User: The target is a bacterial YcfA-like protein: MPPLPSVSGTRIVRALERHGFKIARVAGSHNIMRHPDGRGTTVPVHGNRDVAKGTLRGILSDVGMTIDQLAP

The starting minibinder is: HLTPEERRRRKEQAWDLAGLIRYKARRFQDALREFIRDPTPDNEQSARDRFNDLRDFFRATAPSLARFGVGARELRRLVNTARRQLQEAIRQQ

A model of the two together, with the target as the first chain:
């Protein structure tokens, strides 16, 4: 699997919104994201800090997307 | 003061958060198993990252879980168990 890029939680949220997800709730620094088709994930946002690679991998798995779709 | 209906709704929302914590715990266990099976630096980092995500989400949601009586103590034990499992796996490398 190719290495994942560095990307902030803010950019992940914006990318998910472009793909039809909405912020359903916010729990502390975590944005709980839902899509009308039933998919969902959580995205931590800490200013402009990049998310941990394991977190990004989990988000991609949750939503069934590739990194190229999420962060082109 | 929350109305009885609003308290019920908030408790349901807290229950959903508990489910997400349990889901994150399962993803951690998958990453931990892979690290134990194949202890590369990348697999160690993946398990650490998944643990940190689980812990951070629990910390962010714990006040809501406690306020609405949705198993905060049990979920804290789950996170503590995950921490010990990770530490032991790293020690054995």
């Amino acid at each position: 699997m190719p290495p994942l890029p560095s990307v902030s939680g803010t950019r992940i949220v914006r990318a998910l919104e472009r793909h039809g997800f909405k912020i359903a709730r916010v729990a502390g620094s975590h944005n709980i994201m839902r899509h009308p088709d039933g998919r969902g994930t959580t995205v931590p946002v800490h200013g402009n800090r990049d998310v941990a690679k394991g977190t990004l991998r989990g988000i991609l798995s949750d939503v069934g997307m590739t990194i190229d779709q999420l962060a082109p | 003061h929350l109305t009885p209906e609003e308290r019920r709704r908030r408790k349901e929302q807290a229950w959903d958060l508990a489910g997400l914590i349990r889901y994150k715990a399962r993803r951690f266990q998958d990453a931990l198993r892979e690290f134990i099976r194949d202890p590369t630096p990348d697999n160690e980092q993946s398990a650490r990252d998944r643990f940190n995500d689980l812990r951070d989400f629990f910390r962010a949601t714990a006040p809501s879980l406690a306020r609405f009586g949705v198993g905060a103590r049990e979920l804290r034990r789950l996170v503590n168990t995950a921490r010990r499992q990770l530490q032991e796996a790293i020690r054995q490398q």

Reply: All structures and changes in binding discussed here are predictions, not measurements.

User: What does D42E do to the binder?

Reply: It is predicted to be neutral. Neither Asp42 nor its longer replacement, on binder helix 2, keeps a lasting contact with the target, and the charge is the same. The parent sequence, meaning the best design so far, stays as it is.

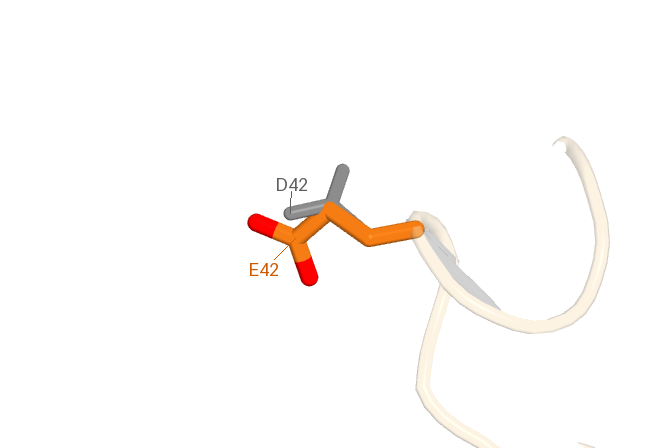
D42E is shown with the old binder laid onto the new pose, the old side chain gray and the new one orange; target residues, blue in close-ups, are too distant to appear. Only one of the repeated predictions is pictured each time, with dashes for its possible hydrogen bonds; the text follows the consensus of the predictions, so the two can differ.

User: And F57N?

Reply: Computed binding goes down, so Phe57 stays. This helix 2 ring rests against target His30 and Thr42, whereas the mutant cannot be placed reliably. A small polar amide probably covers that strand surface poorly.

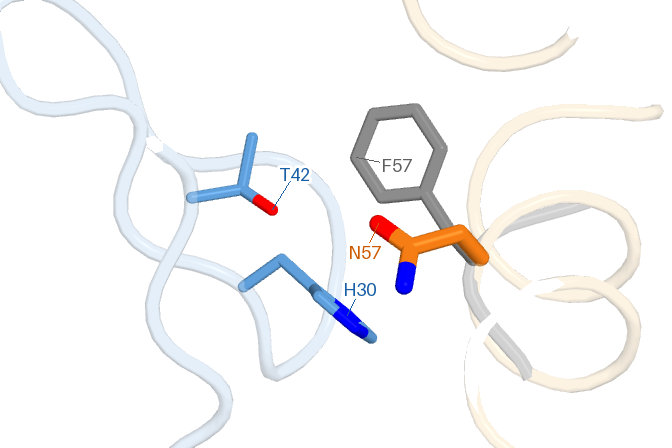
F57N is overlaid on the parent's pose, beside target His30 and Thr42.

User: What about D49Y?

Reply: The modelled interaction is about as strong as before, and the mutation is not kept. Asp49, on helix 2, touches target Ala52 and Gly54 and hydrogen-bonds to the Gly54 backbone. Tyrosine only lies against Gly54. Meanwhile target Asp62 loses its contacts with binder Tyr23 but gains a salt bridge to binder Arg50, so the changes may cancel.

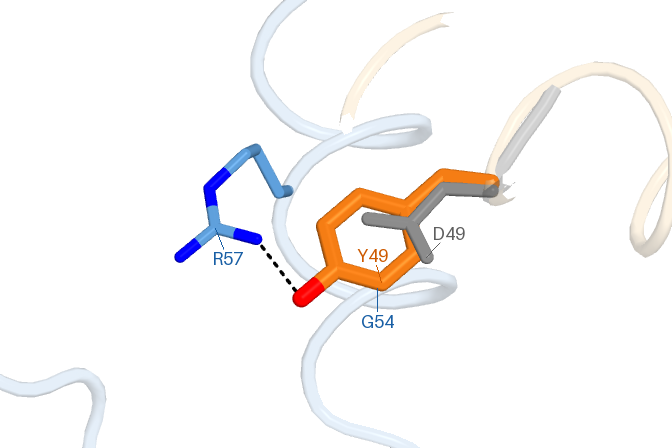
D49Y appears with target Gly54 and Arg57, the old binder laid onto the new pose.

User: How does L17S fare?

Reply: It is predicted to boost binding greatly. Leu17, on helix 1, leans against target Arg25, while serine hydrogen-bonds to it. Binder Asp16 also gains a salt bridge to target Arg34. A small polar side chain seems to suit this charged patch better than a hydrophobic one. This mutant becomes the parent sequence.

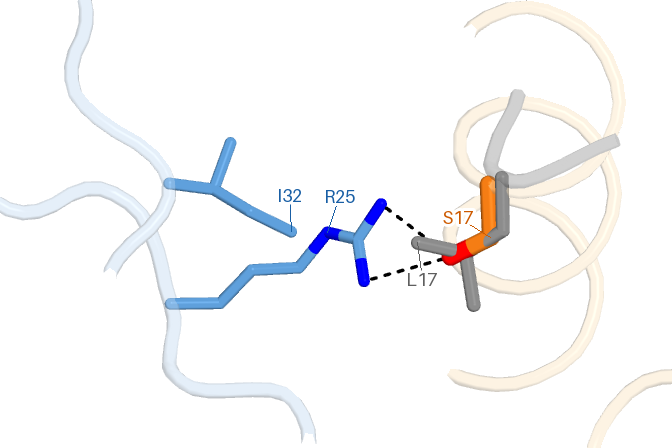
L17S is shown with target Arg25 and Ile32.

User: What happens with R27K/F57V?

Reply: Computed binding drops sharply, and the pair is discarded. In the parent sequence, Arg27 on helix 1 hydrogen-bonds to target Ser61, and Phe57 covers target His30, Ile32 and Thr42. The mutant has no dependable pose. Valine may be too small to replace the ring, but the two effects cannot be separated.

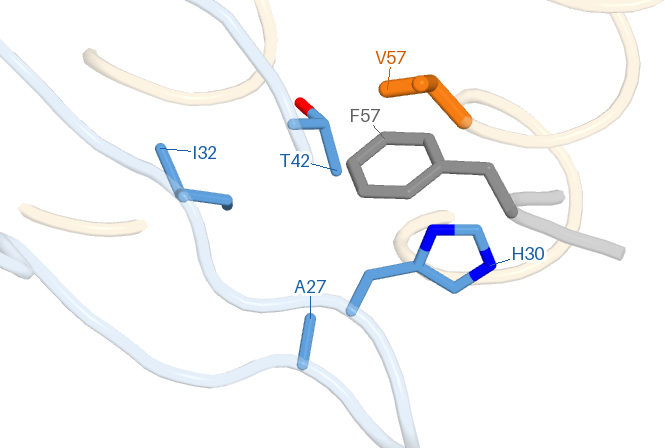
F57V is shown with target Ala27, His30, Ile32 and Thr42.

User: And D16F/F57Y?

Reply: The calculation strongly disfavors it, so neither mutation is kept. Binder Asp16 forms salt bridges with target Arg25 and Arg34, which phenylalanine cannot do, and tyrosine adds a hydroxyl to the packed ring at position 57. Either could matter, and the mutant's placement is too uncertain to say which.

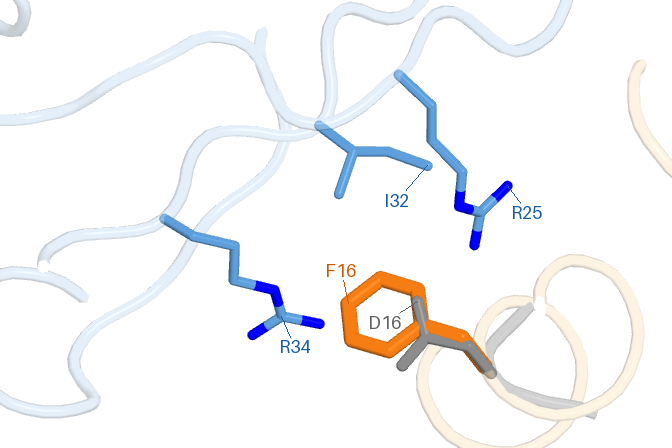
D16F is overlaid on the parent's pose, near target Arg25, Ile32 and Arg34.

User: What does D16E/D53A do?

Reply: The modelled interaction gets much weaker, and the parent sequence stands. Glu16 keeps both salt bridges. Asp53, on helix 2, only grazes target His30 and Thr55, and alanine makes no lasting contact, while binder Arg50 gains one with target Gly58. These modest changes do not readily explain so large a loss.

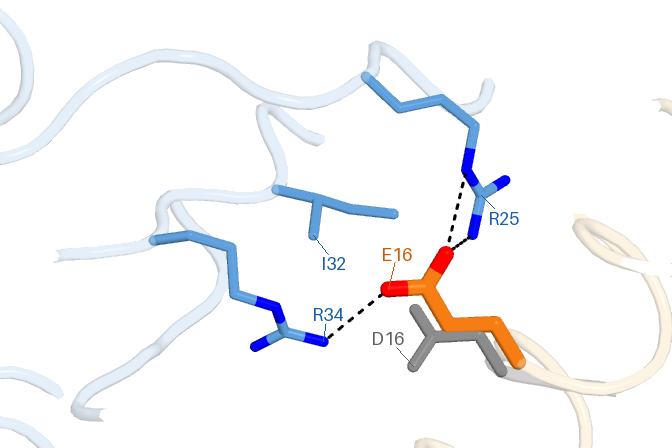
D16E is shown with target Arg25, Ile32 and Arg34.

User: What about F57Y alone?

Reply: It is predicted to be highly deleterious and is dropped. Tyrosine touches target His30, Ile32 and Thr42 just as phenylalanine does, so the cost may lie in burying its hydroxyl. This mutation could suffice to explain the D16F/F57Y result, leaving the effect of D16F unknown.

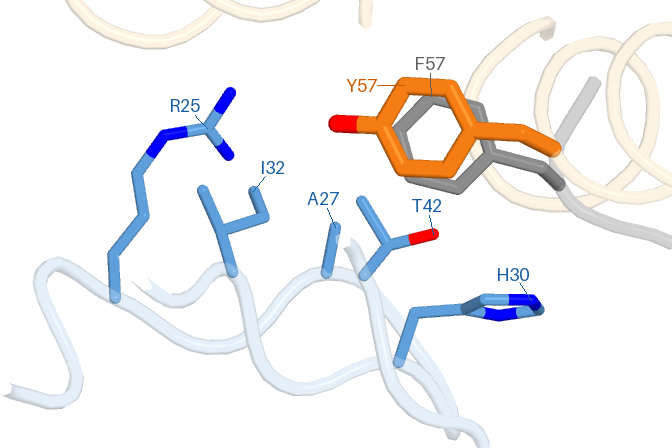
F57Y appears among target Arg25, Ala27, His30, Ile32 and Thr42.

User: And L20S?

Reply: Computed binding falls steeply, so Leu20 stays. It reaches from helix 1 to target Ile32 and Thr42, which binder Phe57 also touches. With serine, no reliable complex emerges, suggesting that the two hydrophobic side chains anchor the interface together.

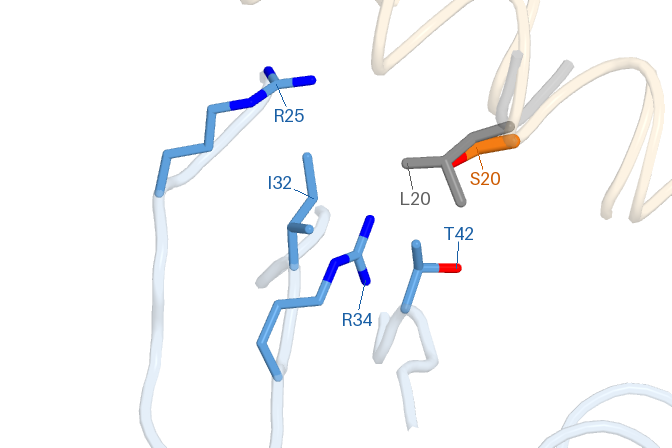
L20S is shown with target Arg25, Ile32, Arg34 and Thr42.

User: How does D16E do by itself?

Reply: It is predicted to be beneficial and joins the parent sequence. Glutamate bridges target Arg25 and Arg34 as aspartate does, perhaps with a more comfortable reach, and binder Asp53 gains a hydrogen bond to target His30. This points to D53A as the damaging half of D16E/D53A.

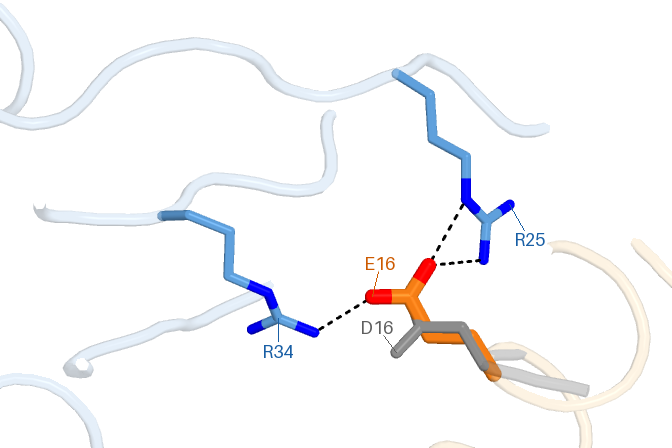
D16E is shown beside target Arg25 and Arg34.

User: What happens with Y23Q?

Reply: The modelled interaction gets stronger, and the mutation is carried forward. Tyr23, on helix 1, touches and hydrogen-bonds to target Asp62. Glutamine does both and also bonds to the backbone of target Gly40, plausibly because its flexible amide can serve two partners. Binder Asp49 and Asp53 gain contacts with target Thr55, and binder Arg27 settles against target Ser61.

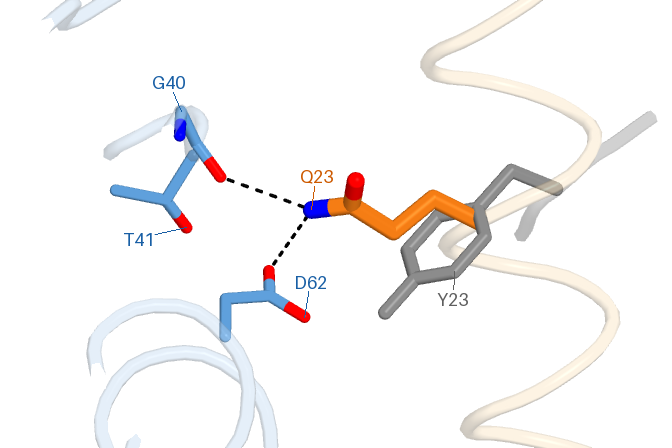
Y23Q is shown with target Gly40, Thr41 and Asp62.

User: And T61W?

Reply: It is predicted to diminish binding severely and is set aside. Thr61, on helix 2, just brushes target Ala27. The mutant finds no convincing pose, possibly because there is no room for tryptophan.

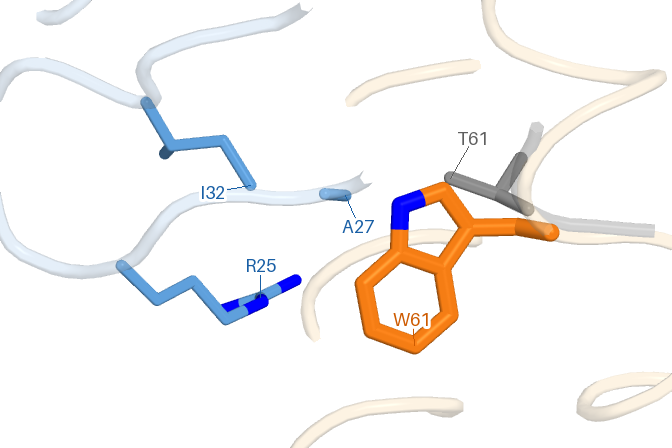
T61W appears with target Arg25, Ala27 and Ile32.

User: What about S17D/K24R?

Reply: This pair is heavily disfavored by the calculation and is not kept. Asp17 replaces serine's hydrogen bond to target Arg25 with a salt bridge. Lys24, on helix 1, touches and hydrogen-bonds to target Thr42, and arginine adds a bond to that residue's backbone. However, binder Leu20 loses target Thr42, and binder Gln23 loses its bond to target Gly40 and its packing against target Asp62. Local gains may come at the neighbors' expense, though neither mutation can be singled out.

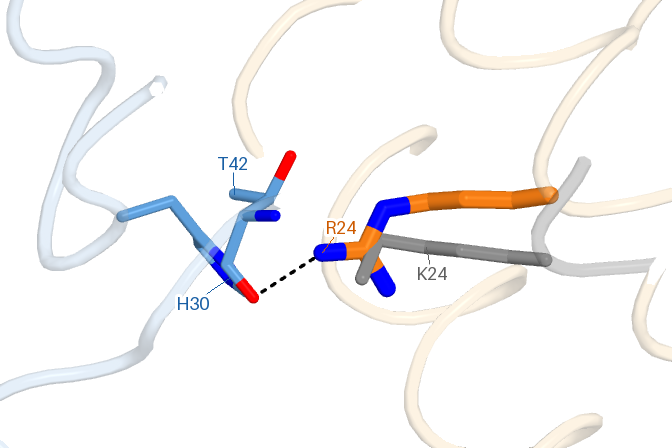
K24R is shown with target His30 and Thr42.

User: How does D30R fare?

Reply: Computed binding goes far down, so Asp30 stays. Neither residue at this helix 1 position makes steady contact with the target. Still, binder Gln23 loses the same two contacts, and binder Asp49 loses its backbone hydrogen bond to target Thr55. The charge reversal appears to act indirectly, by a route the contacts do not reveal.

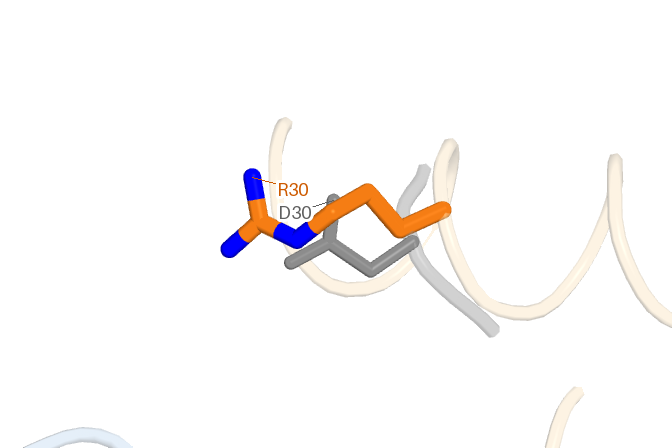
D30R is shown with no target residue near enough to draw.

User: And W15Q/R27D?

Reply: Computed binding goes up, making this mutant the parent sequence. Position 15, on helix 1, has no stable target contact before or after. Arg27 lies against target Ser61 and Asp62 and forms a salt bridge with the latter, whereas Asp27 puts a like charge near it. Binder Ala60 gains a contact with target Ala27. Trading attraction for repulsion would normally hurt, so the contacts explain the gain poorly, and neither mutation earns the credit alone.

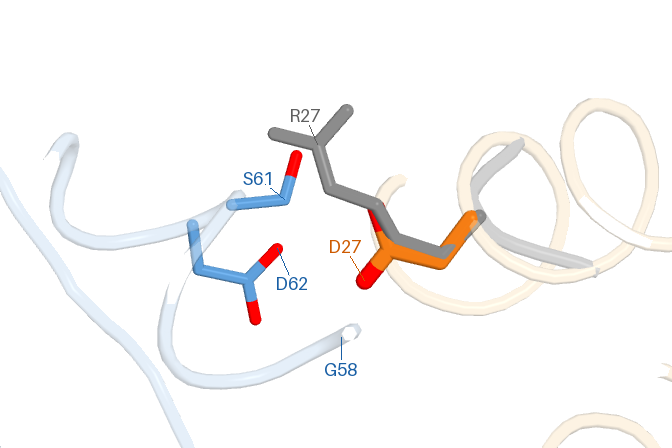
R27D is shown with target Gly58, Ser61 and Asp62.

User: What does K24Y/S46N do?

Reply: The modelled interaction becomes far weaker, and both mutations are dropped. Tyr24 still touches target Thr42 but lacks lysine's hydrogen bond. On helix 2, Ser46 skims target Gly54 and Arg57, while asparagine hydrogen-bonds to that arginine. Binder Gln23 and Asp49 lose the same contacts as with D30R. These losses may outweigh the new bond.

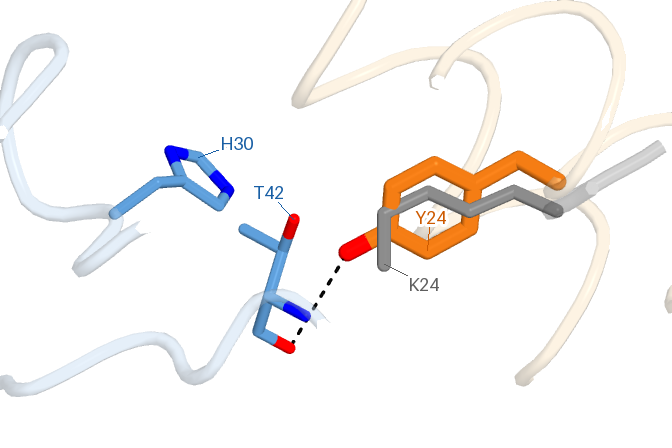
K24Y appears beside target His30 and Thr42.

User: What about K24N?

Reply: It is predicted to be strongly deleterious, so Lys24 stays. The mutant cannot be positioned with confidence. Asparagine is probably too short to reproduce lysine's packing and hydrogen bond at target Thr42.

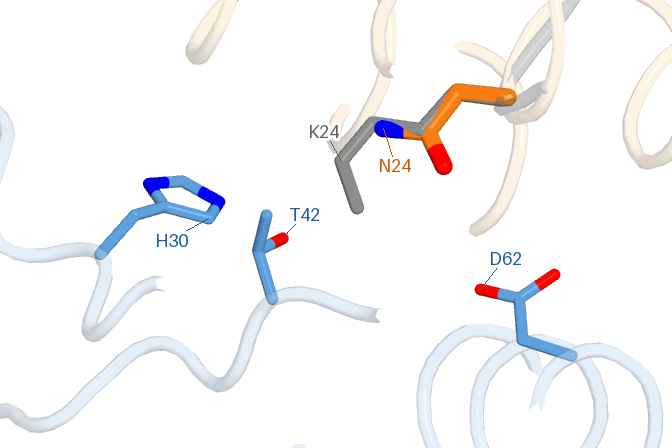
K24N is overlaid on the parent's pose, with target His30, Thr42 and Asp62.

User: And D53L?

Reply: It is predicted to diminish binding and is not adopted. Asp53 hydrogen-bonds to target His30 and touches target Thr55. Leucine gives up the bond and lies against target Thr55 and Gly58, and the binder shifts. Its Gln45 and Asp49 now reach target Arg57 and its Arg50 bonds to target Ser61, but its Gln23 loses target Gly40 and Asp62 entirely. Aspartate may help hold the helices in register.

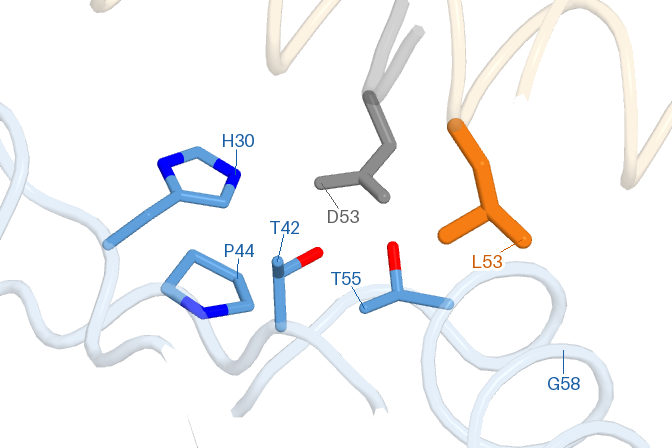
D53L is shown with target His30, Thr42, Pro44, Thr55 and Gly58.

User: Which design is best overall?

Reply: The one carrying W15Q/D16E/S17's parent mutation L17S, together with Y23Q/R27D, has a confidently modelled interface and far stronger predicted binding than the start: HLTPEERRRRKEQAQESAGLIRQKARDFQDALREFIRDPTPDNEQSARDRFNDLRDFFRATAPSLARFGVGARELRRLVNTARRQLQEAIRQQ

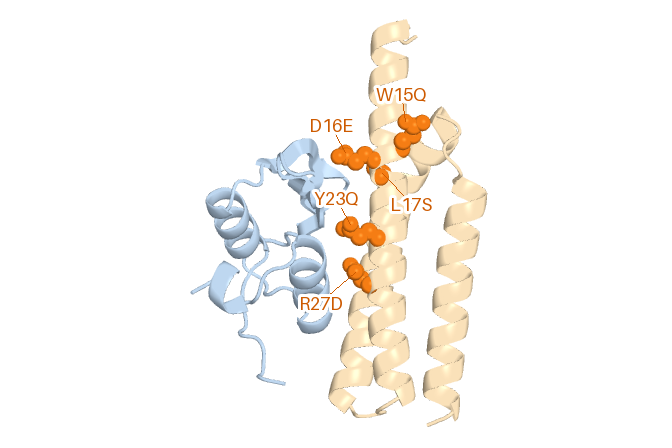
The final complex has the target in pale blue and the binder in pale orange, with side chains that differ from the start as orange spheres.

User: What does this target want from a binder?

Reply: The predictions favor a hydrophobic center, with binder Leu20 and Phe57 covering target Ile32 and Thr42, surrounded by polar side chains of suitable length. On helix 1, that means acidic Glu16 for target Arg25 and Arg34, small Ser17 for target Arg25, the Gln23 amide for target Gly40 and Asp62, and Lys24 for target Thr42. On helix 2, Asp49 and Arg50 bond to the backbone of target Gly54, and Asp53 bonds to target His30. Binder Gln15 and Asp27 are supported only as a pair.

In the binder, the predictions disfavor shrinking Phe57 or adding a hydroxyl to it, a small polar residue at 20, a short amide at 24, a nonpolar residue at 53, a bulky ring at 61 and arginine at 30. Extra contacts tend not to improve computed binding when they come at the cost of this existing network.